The target was the bacterial DNA mismatch repair protein MutS, possibly just one domain of it.

Target sequence: MNDRDFEPANPPEEEESLSEPIELPLEDVLDLHAFSPKEVRDLVEDYLQQAYEAGFTQVRIIHGKGKGVQRAMVHAVLAKSPYVRAVETAPVDWGGWGATVVYLKGRGEEK

Starting nanobody, with both chains numbered sequentially as shown: QVQLQESGGGLVQAGGSLRLSCAASGSTSSINDMGWYRQAPGKEREFVAGITSRGTTDYADSVKGRFTISRDNDTVYLQMNSLKPEDTAVYYCAALKGWVSPDDDDNIYWGQGTQVTVSS

Here is the predicted structure of the unmutated complex.
Amino acid sequence: MNDRDFEPANPPEEEESLSEPIELPLEDVLDLHAFSPKEVRDLVEDYLQQAYEAGFTQVRIIHGKGKGVQRAMVHAVLAKSPYVRAVETAPVDWGGWGATVVYLKGRGEEK
Amino acid sequence: QVQLQESGGGLVQAGGSLRLSCAASGSTSSINDMGWYRQAPGKEREFVAGITSRGTTDYADSVKGRFTISRDNDTVYLQMNSLKPEDTAVYYCAALKGWVSPDDDDNIYWGQGTQVTVSS
């Protein structure tokens, strides 16, 4: 056995350290414009779960106006998500047609 | 299913106006957002204008101030003023489904398109 209280030294950040201010922690915005449509489904699903578990009640997903493909894929994921309470196209100041506002269920809503 | 039927395209001189219409038929209660996209020869399809079921609108930068989208229930209109040769394209109506089957990745209905040609 190694020493008993060893564990991976650099402990404070149980996972990827976000101790540096420049790393971006989980935020209420997910920007998808750099990803292909085939990547989008998994990214959005994972993000929604993380945002729900972190207690966010409102998030914004930026997918772009483009050809409509990413927007359509995002809305498909949102329609099936168990974490989503409501969905709206963003106000113009928040991205308009190129972004979607998602209202999440609260962790206590099941109750 | 939903079918989208566009109308109002045609040939117009630069500086002129056209009004496009898109009527939805079929299971229209499943329609949420509606909009217009266009595709010029040799280019990718691009967003032109969109309108939500609550009436919120948005436009591509290239058409702001010249085009106006409006909606009456399941019919969407695009008023196009001050037309330029660069606006020449096939214009497609699009409607977003309100729900999607688990094995269907296509959640948007497309019209067949209407040609708009702006001559100089």

Nothing here was measured; every structure and outcome is a computed prediction.

The first step, Ser101→Gln in the binder's CDR3, made for a binder predicted to be about as good as the start. The serine had only grazed the target's Lys80, and the longer glutamine found no lasting partner. There seemed to be little to gain or lose at this edge of the interface, and the starting sequence remained the working design.

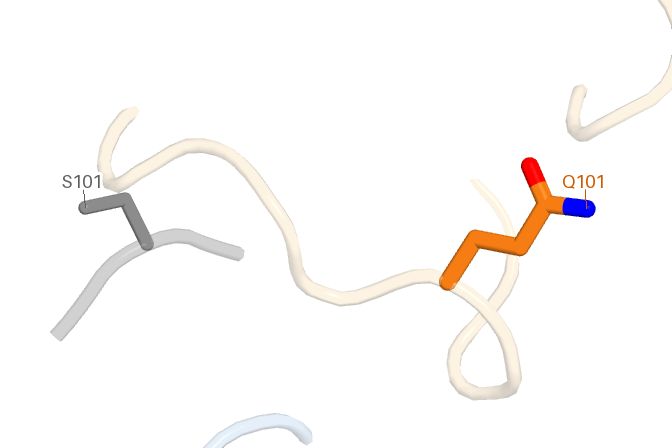
Ser101→Gln, with the old binder laid onto the new pose, the old side chain gray and the new one orange; target residues, blue in other close-ups, are too distant to appear. Dashes in these pictures mark polar contacts in a single prediction; a bond that most other predictions lack is treated as absent in the text.

With Ile51→Leu in CDR2, predicted binding moved upward. Both side chains only brushed the target's Trp97, so the contacts did not explain the gain. Moving the branch point one carbon away from the backbone may have helped this part of CDR2 settle, though that is a guess. Leu51 went into the working design.

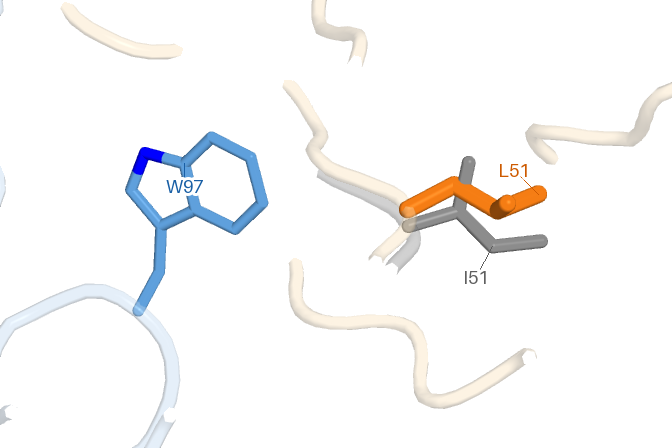
Ile51→Leu beside the target's Trp97.

Asp58→Glu, also in CDR2, was predicted to render the binder far less potent than the working design. The aspartate had formed a salt bridge with the target's Lys65, hydrogen-bonded to the backbone of target Trp97 and rested against that same residue. With glutamate, no reliable binding pose emerged. Since the charge was unchanged, the likely trouble was the extra methylene, which would carry the carboxylate past the spot where it could serve both partners.

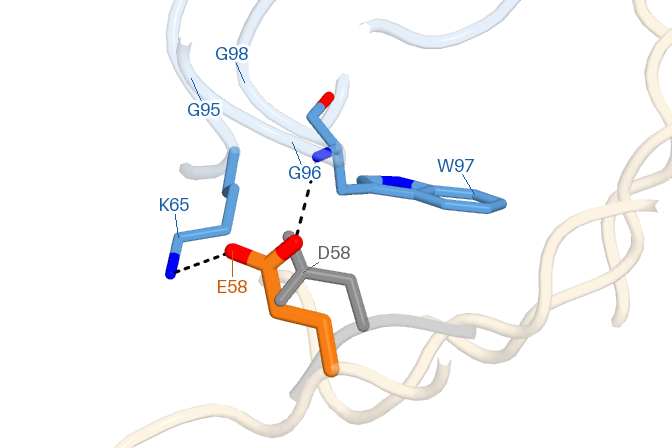
Asp58→Glu with the target's Lys65, Gly95, Gly96 and Trp97.

Asp58→Thr made for a far worse binder in the prediction, one that could not be placed on the target with any certainty. Threonine is compact and can hydrogen-bond, but it branches close to the backbone and has no charge to offer the target's Lys65. Being small and polar was apparently not enough, and Asp58 stayed.

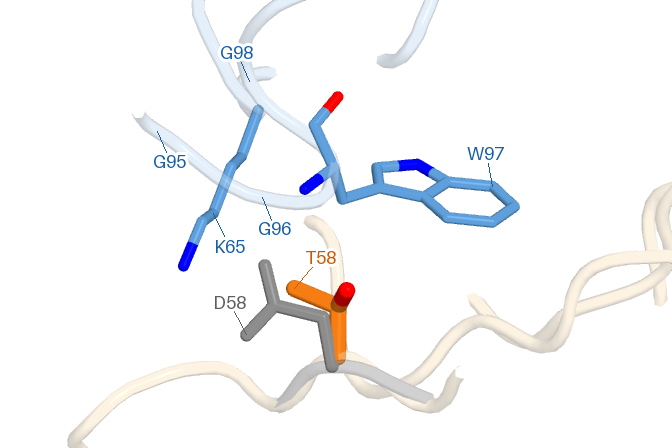
Asp58→Thr laid onto the earlier design's pose, near the target's Lys65, Gly96 and Trp97.

After Thr52→Tyr in CDR2, modelled binding fell far below that of the working design. The threonine had sat against the target's Thr89, whereas the variant had no dependable pose. A phenol ring probably needed more room than this close approach allowed, and the swap was dropped.

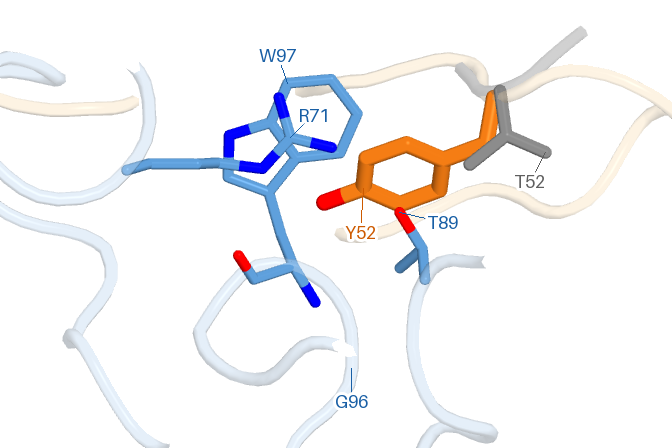
Thr52→Tyr laid onto the earlier design's pose, with the target's Arg71, Thr89, Gly96 and Trp97.

Ile108→Leu in CDR3 rendered the binder more potent, according to the prediction. Both residues lay against Ala72 in the target's helix, so neither the partner nor the hydrophobic character changed. An alanine offers only a small surface, and leucine's shape may simply have covered it better. The working design now carried Leu51 and Leu108.

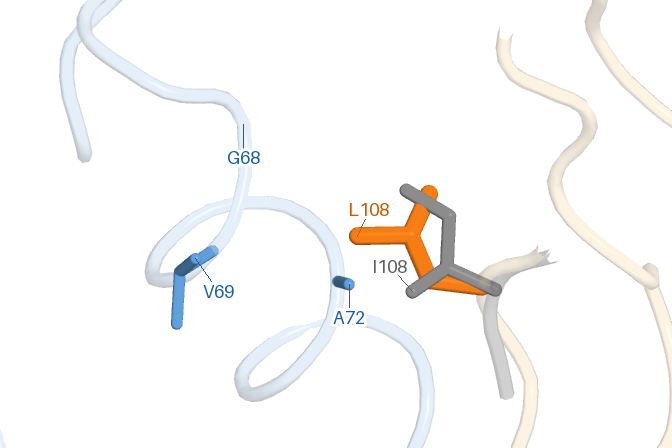
Ile108→Leu next to the target's Gly68, Val69 and Ala72.

The next step, Asp58→Trp, gave a much poorer predicted binder. The acid that had paired with the target's Lys65 became a large, neutral indole, and no convincing pose was found. Lost charge and crowding against the target loop around Trp97 could both have contributed. The working design kept its aspartate.

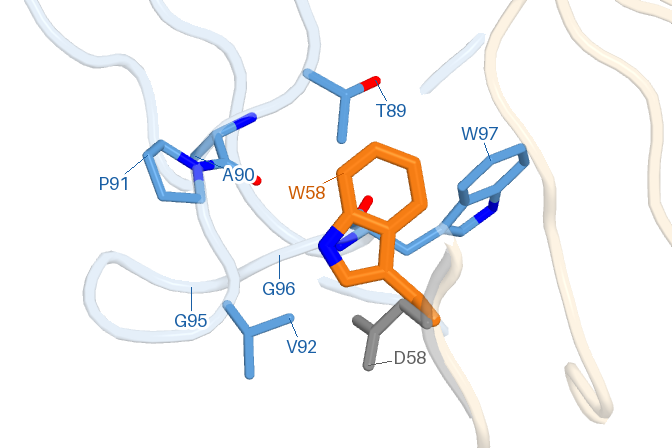
Asp58→Trp laid onto the earlier design's pose, among target residues including Thr89, Pro91, Val92 and Trp97.

Per the model, Asp33→Glu in CDR1 moved binding downward. The aspartate had made a salt bridge with the target's Arg71 and leaned on target Trp97. Glutamate preserved those interactions and also hydrogen-bonded to target Thr89, so the contacts alone did not account for the decline. Fitting a longer, more flexible chain into the same space may have cost more than the bond returned, and Asp33 was retained.

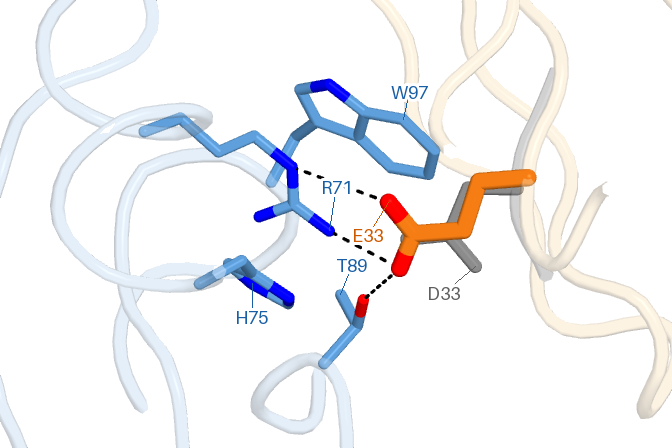
Asp33→Glu with the target's Arg71, His75, Thr89 and Trp97.

One step combined Asp33→Ser in CDR1, Thr57→Ile and Tyr59→Gln in CDR2, and Leu108→Val in CDR3, and was predicted to leave the binder less potent. Ser33 still touched the target's Trp97 and hydrogen-bonded to its Thr89, but the salt bridge to target Arg71 was gone. Binder positions 57 and 59 stayed in glancing contact with target Val92 and Lys65, respectively, while Val108 met target His75 instead of Ala72.

The whole pose shifted as well. The binder's Asn32 gained a hydrogen bond to the backbone of target Val87, and its Tyr37 and Asp58 settled against target Trp97 and Lys65. In exchange, binder Leu96 left target Ala72, binder Val100 left target Lys80, and binder Asp105 lost its salt bridge to target Arg41. The lost charge pairs were a plausible cause, but no single swap could be blamed, and none was kept.

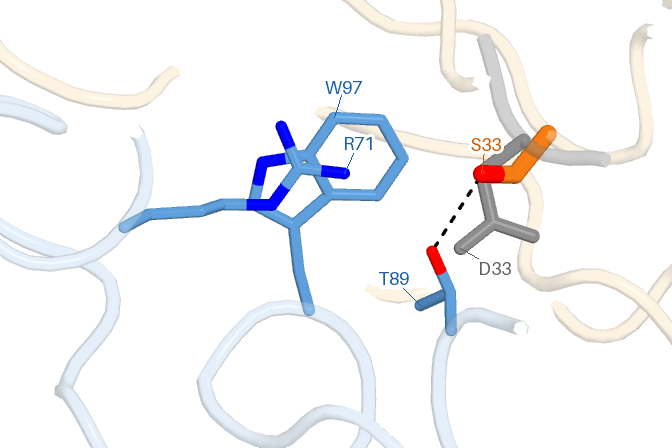
Asp33→Ser, with the old binder laid onto the new pose, near the target's Arg71, Thr89 and Trp97.

Thr52→Asp in CDR2, together with Leu96→Phe, Gly98→Trp and Trp99→Thr in CDR3, made for a better predicted binder. Asp52 stayed against the target's Thr89 and added hydrogen bonds to its side chain and backbone. Where the binder's Leu96 had touched target Ala72 and His75, Phe96 lay against target Arg71, Ala72 and Trp97, good company for an aromatic ring. The binder's Gly98 had scarcely reached target Ala79, but Trp98 spread across His75, Leu78, Ala79 and Val87, a largely hydrophobic patch of the target.

The binder's old Trp99 had held no steady contact, and Thr99 only skimmed target Ala79 and Lys80, while binder Val100 lost its packing against that lysine. In effect, a tryptophan had moved from an idle position to one facing the target. That may have helped, as may the new hydrogen bonds, but the swaps came as a set and shared the credit. All four entered the working design.

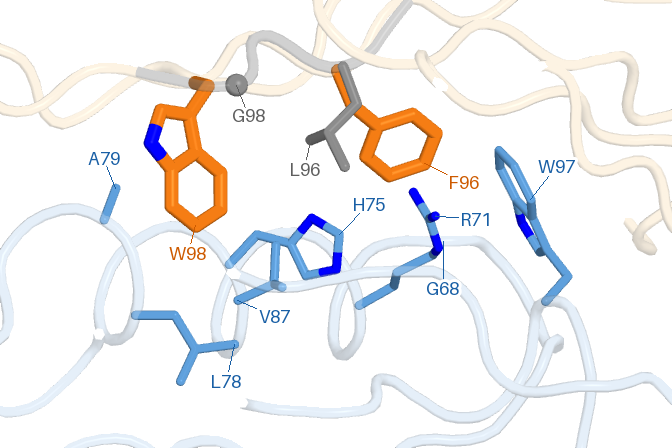
Leu96→Phe and Gly98→Trp with target residues including Arg71, His75, Leu78, Ala79, Val87 and Trp97.

Relative to this new working design, Asp58→Asn sent computed binding sharply downward. Asparagine is almost the same shape as aspartate, and it kept both the packing against the target's Gly96 and Trp97 and the hydrogen bond to the Trp97 backbone. It could not keep the salt bridge with target Lys65, which strongly suggested that the charge itself mattered. Further off, binder Asp52 lost a hydrogen bond to target Thr89, and binder Trp98 came away from target His75. The swap was discarded.

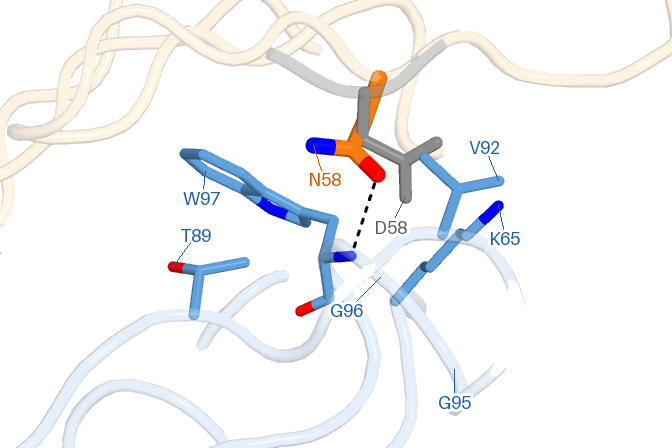
Asp58→Asn with the target's Lys65, Thr89, Gly96 and Trp97.

Leu108→Tyr was predicted to leave the binder far less potent. Locally it looked attractive, since the tyrosine kept the contact with the target's Ala72, hydrogen-bonded to that residue's backbone and reached target Arg71. However, binder Phe96 lost its packing against Arg71, binder Glu44 no longer rested on target Lys67, and binder Asp52 gave up a hydrogen bond to target Thr89. The larger ring seemed to win its contacts at the expense of the wider interface, so Leu108 stayed.

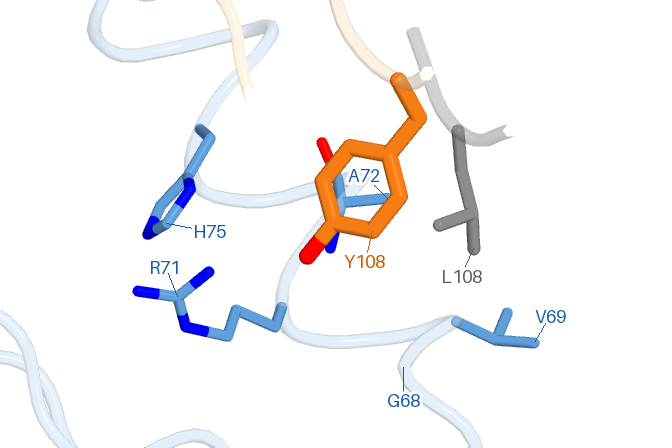
Leu108→Tyr beside the target's Gly68, Val69, Arg71, Ala72 and His75.

Asp58→Val produced a far worse binder in the model. Valine still touched the target's Trp97, but a hydrocarbon side chain could neither bond to that residue's backbone nor pair with target Lys65. The binder's Phe47 also lost its backbone hydrogen bond to target Gly66, and its Asp52 stopped packing against target Thr89. New contacts from binder Phe96, Leu108 and Trp110 to target Gly68, Val69 and Lys67, respectively, evidently did not compensate, and the working design was unchanged.

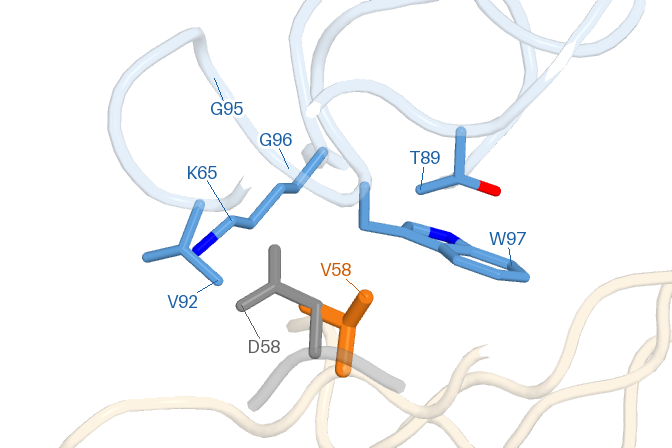
Asp58→Val with the target's Lys65, Thr89, Val92 and Trp97.

With Asp58→Lys, predicted binding again dropped steeply, and no trustworthy pose remained. The swap put a long, positively charged side chain where a short acid had faced the target's Lys65, presumably turning attraction into repulsion. It was not carried forward.

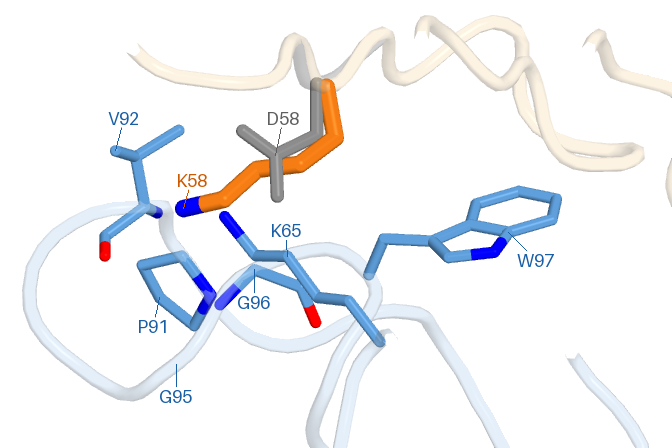
Asp58→Lys laid onto the earlier design's pose, near the target's Lys65, Pro91, Val92 and Trp97.

Leu108→Ile, a return to the starting residue, rendered the binder far less potent in the prediction. Either isomer sat against the target's Ala72, and the contacts gave no reason for so large a difference. The direction did agree with the earlier step from isoleucine to leucine, so the preference held in two different backgrounds and probably reflected side-chain shape. Leu108 was kept.

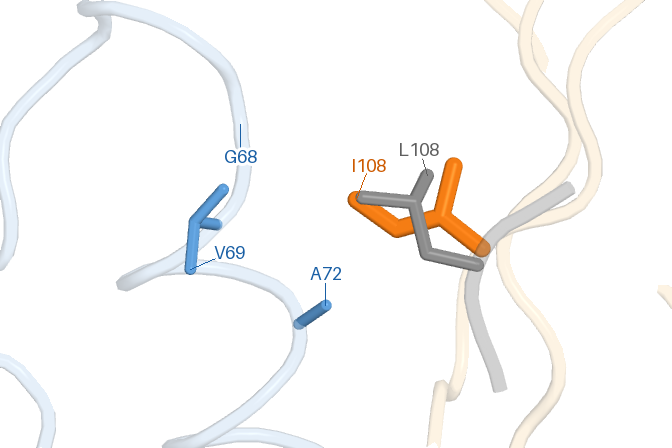
Leu108→Ile next to the target's Gly68, Val69 and Ala72.

Asp33→Val in CDR1, Gly50→Asp in CDR2, and Phe96→Tyr and Ser101→Arg in CDR3 together made for a far worse predicted binder, with no credible pose. Val33 removed the acid that had paired with the target's Arg71. Asp50 put a charge where glycine had just brushed target Trp97, and Tyr96 added a hydroxyl to a ring nestled against target Arg71, Ala72 and Trp97. Arg101 brought a positive charge to a position near target Lys80. Any of these could have hurt, and the whole set was dropped.

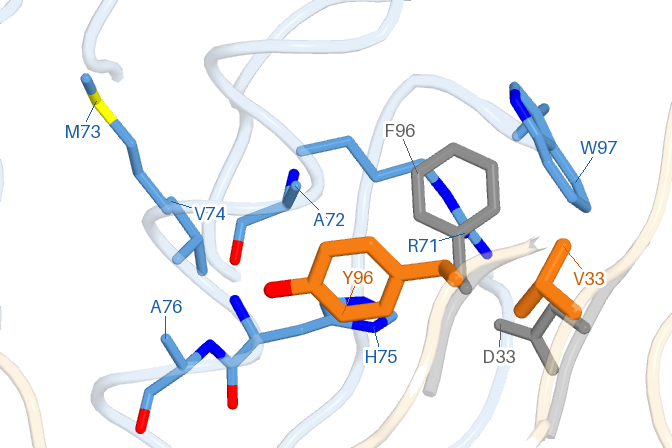
Phe96→Tyr and Asp33→Val laid onto the earlier design's pose, with target residues including Arg71, Ala72, His75 and Trp97.

After Leu51→Met, modelled binding moved neither up nor down to any real degree. Methionine, like leucine, made only marginal contact with the target's Trp97. Both are hydrophobic and lack isoleucine's branch next to the backbone, which may be why they behaved alike. The working design retained Leu51.

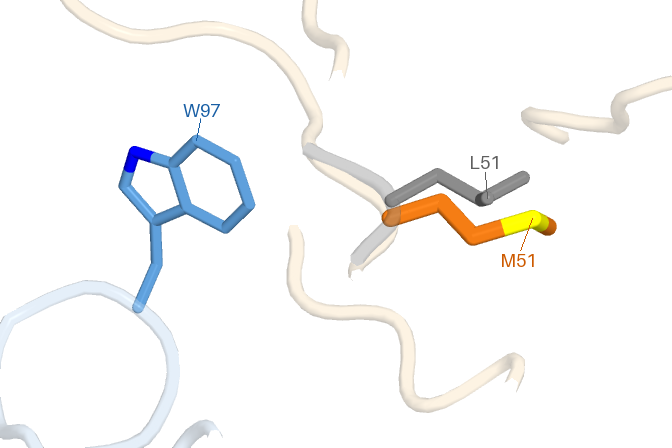
Leu51→Met beside the target's Trp97.

Combining Leu51→Tyr and Asp58→Met in CDR2 with Phe96→Asp and Val100→Gln in CDR3 was predicted to make the binder much less potent, and its position on the target became uncertain. Met58 gave up the salt bridge to target Lys65, and Asp96 removed the ring that had lain against target Arg71, Ala72 and Trp97. Tyr51 added bulk near target Trp97, while Gln100 replaced a residue that only skirted target Ala79 and Lys80. Judging by the single swaps, losing Asp58 could have been enough, though the effects were not separated. None was adopted.

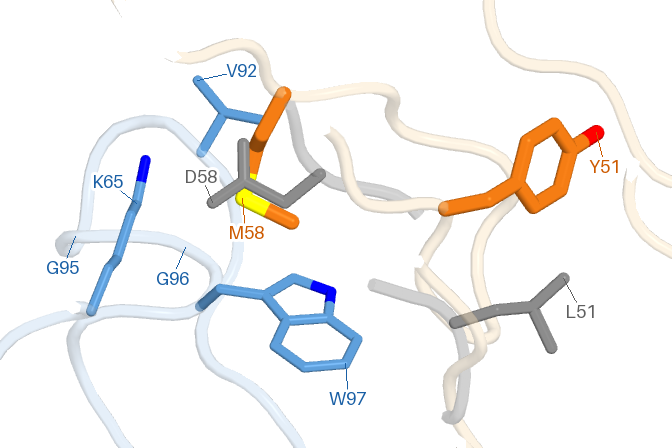
Asp58→Met and Leu51→Tyr with the target's Lys65, Val92, Gly96 and Trp97.

Phe96→Glu made for a binder predicted to be far worse than the working design. The glutamate formed a salt bridge with the target's Arg71, hydrogen-bonded to its His75 and touched its Ala72 and His75, but the aromatic packing against target Arg71 and Trp97 disappeared. Stripping water from a carboxylate is costly, and Arg71 already had a partner in the binder's Asp33, so the new polar contacts were probably a poor trade for the ring. Phe96 stayed.

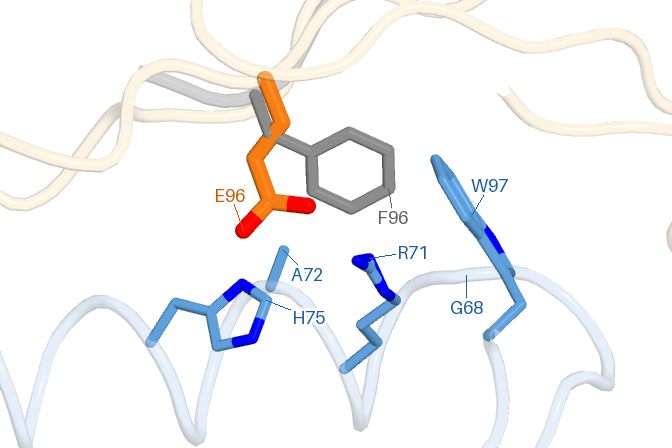
Phe96→Glu with the target's Gly68, Arg71, Ala72, His75 and Trp97.

The best design overall therefore carried Ile51→Leu, Thr52→Asp, Leu96→Phe, Gly98→Trp, Trp99→Thr and Ile108→Leu. It was predicted to bind far better than the start, and its interface was modelled with confidence.

Final sequence: QVQLQESGGGLVQAGGSLRLSCAASGSTSSINDMGWYRQAPGKEREFVAGLDSRGTTDYADSVKGRFTISRDNDTVYLQMNSLKPEDTAVYYCAAFKWTVSPDDDDNLYWGQGTQVTVSS

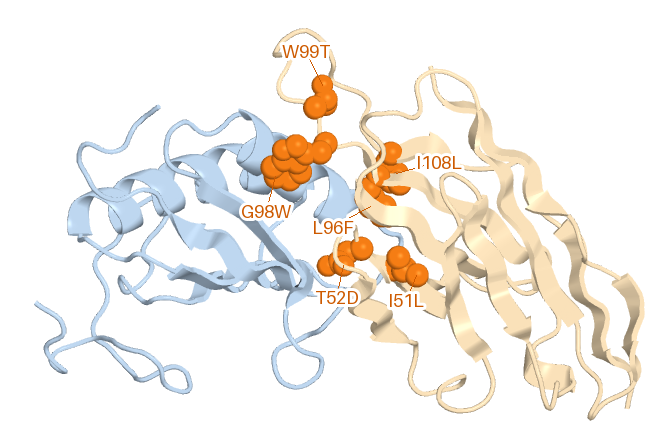
The whole final complex, with the target pale blue, the binder pale orange and the side chains that differ from the start shown as orange spheres.

For a binder to this site, the predictions most clearly favored aspartate at position 58, facing the target's Lys65 and the backbone of its Trp97. Both charge and length appeared to matter, since even asparagine and glutamate did far worse. Aspartate was also preferred to glutamate at binder position 33, opposite target Arg71. At binder position 52, small polar residues suited target Thr89, whereas tyrosine did not.

Along the target's helix, the predictions favored hydrophobic side chains of the right shape. At binder position 108, against target Ala72, that meant leucine over isoleucine or tyrosine. The best design also placed Phe96 against target Arg71, Ala72 and Trp97, and Trp98 across target His75, Leu78, Ala79 and Val87, although Trp98 was never tested alone. Leucine or methionine served at binder position 51, and position 101 tolerated glutamine.

The rest of the interface came from residues that were never varied, so their requirements remained unknown. The binder's framework residues Tyr37, Glu44 and Phe47 held the target loop from Lys65 to Gly68, its Arg54 and Thr56 met target Glu88 and Thr89, and its Asp104 and Asn107 hydrogen-bonded to target Lys80 and Ala72. What the predictions argued against was replacing Asp58, lengthening Asp33, putting a bulky ring at binder position 52 or 108, and trading Phe96 for an acid, even when the swap offered a new hydrogen bond or salt bridge.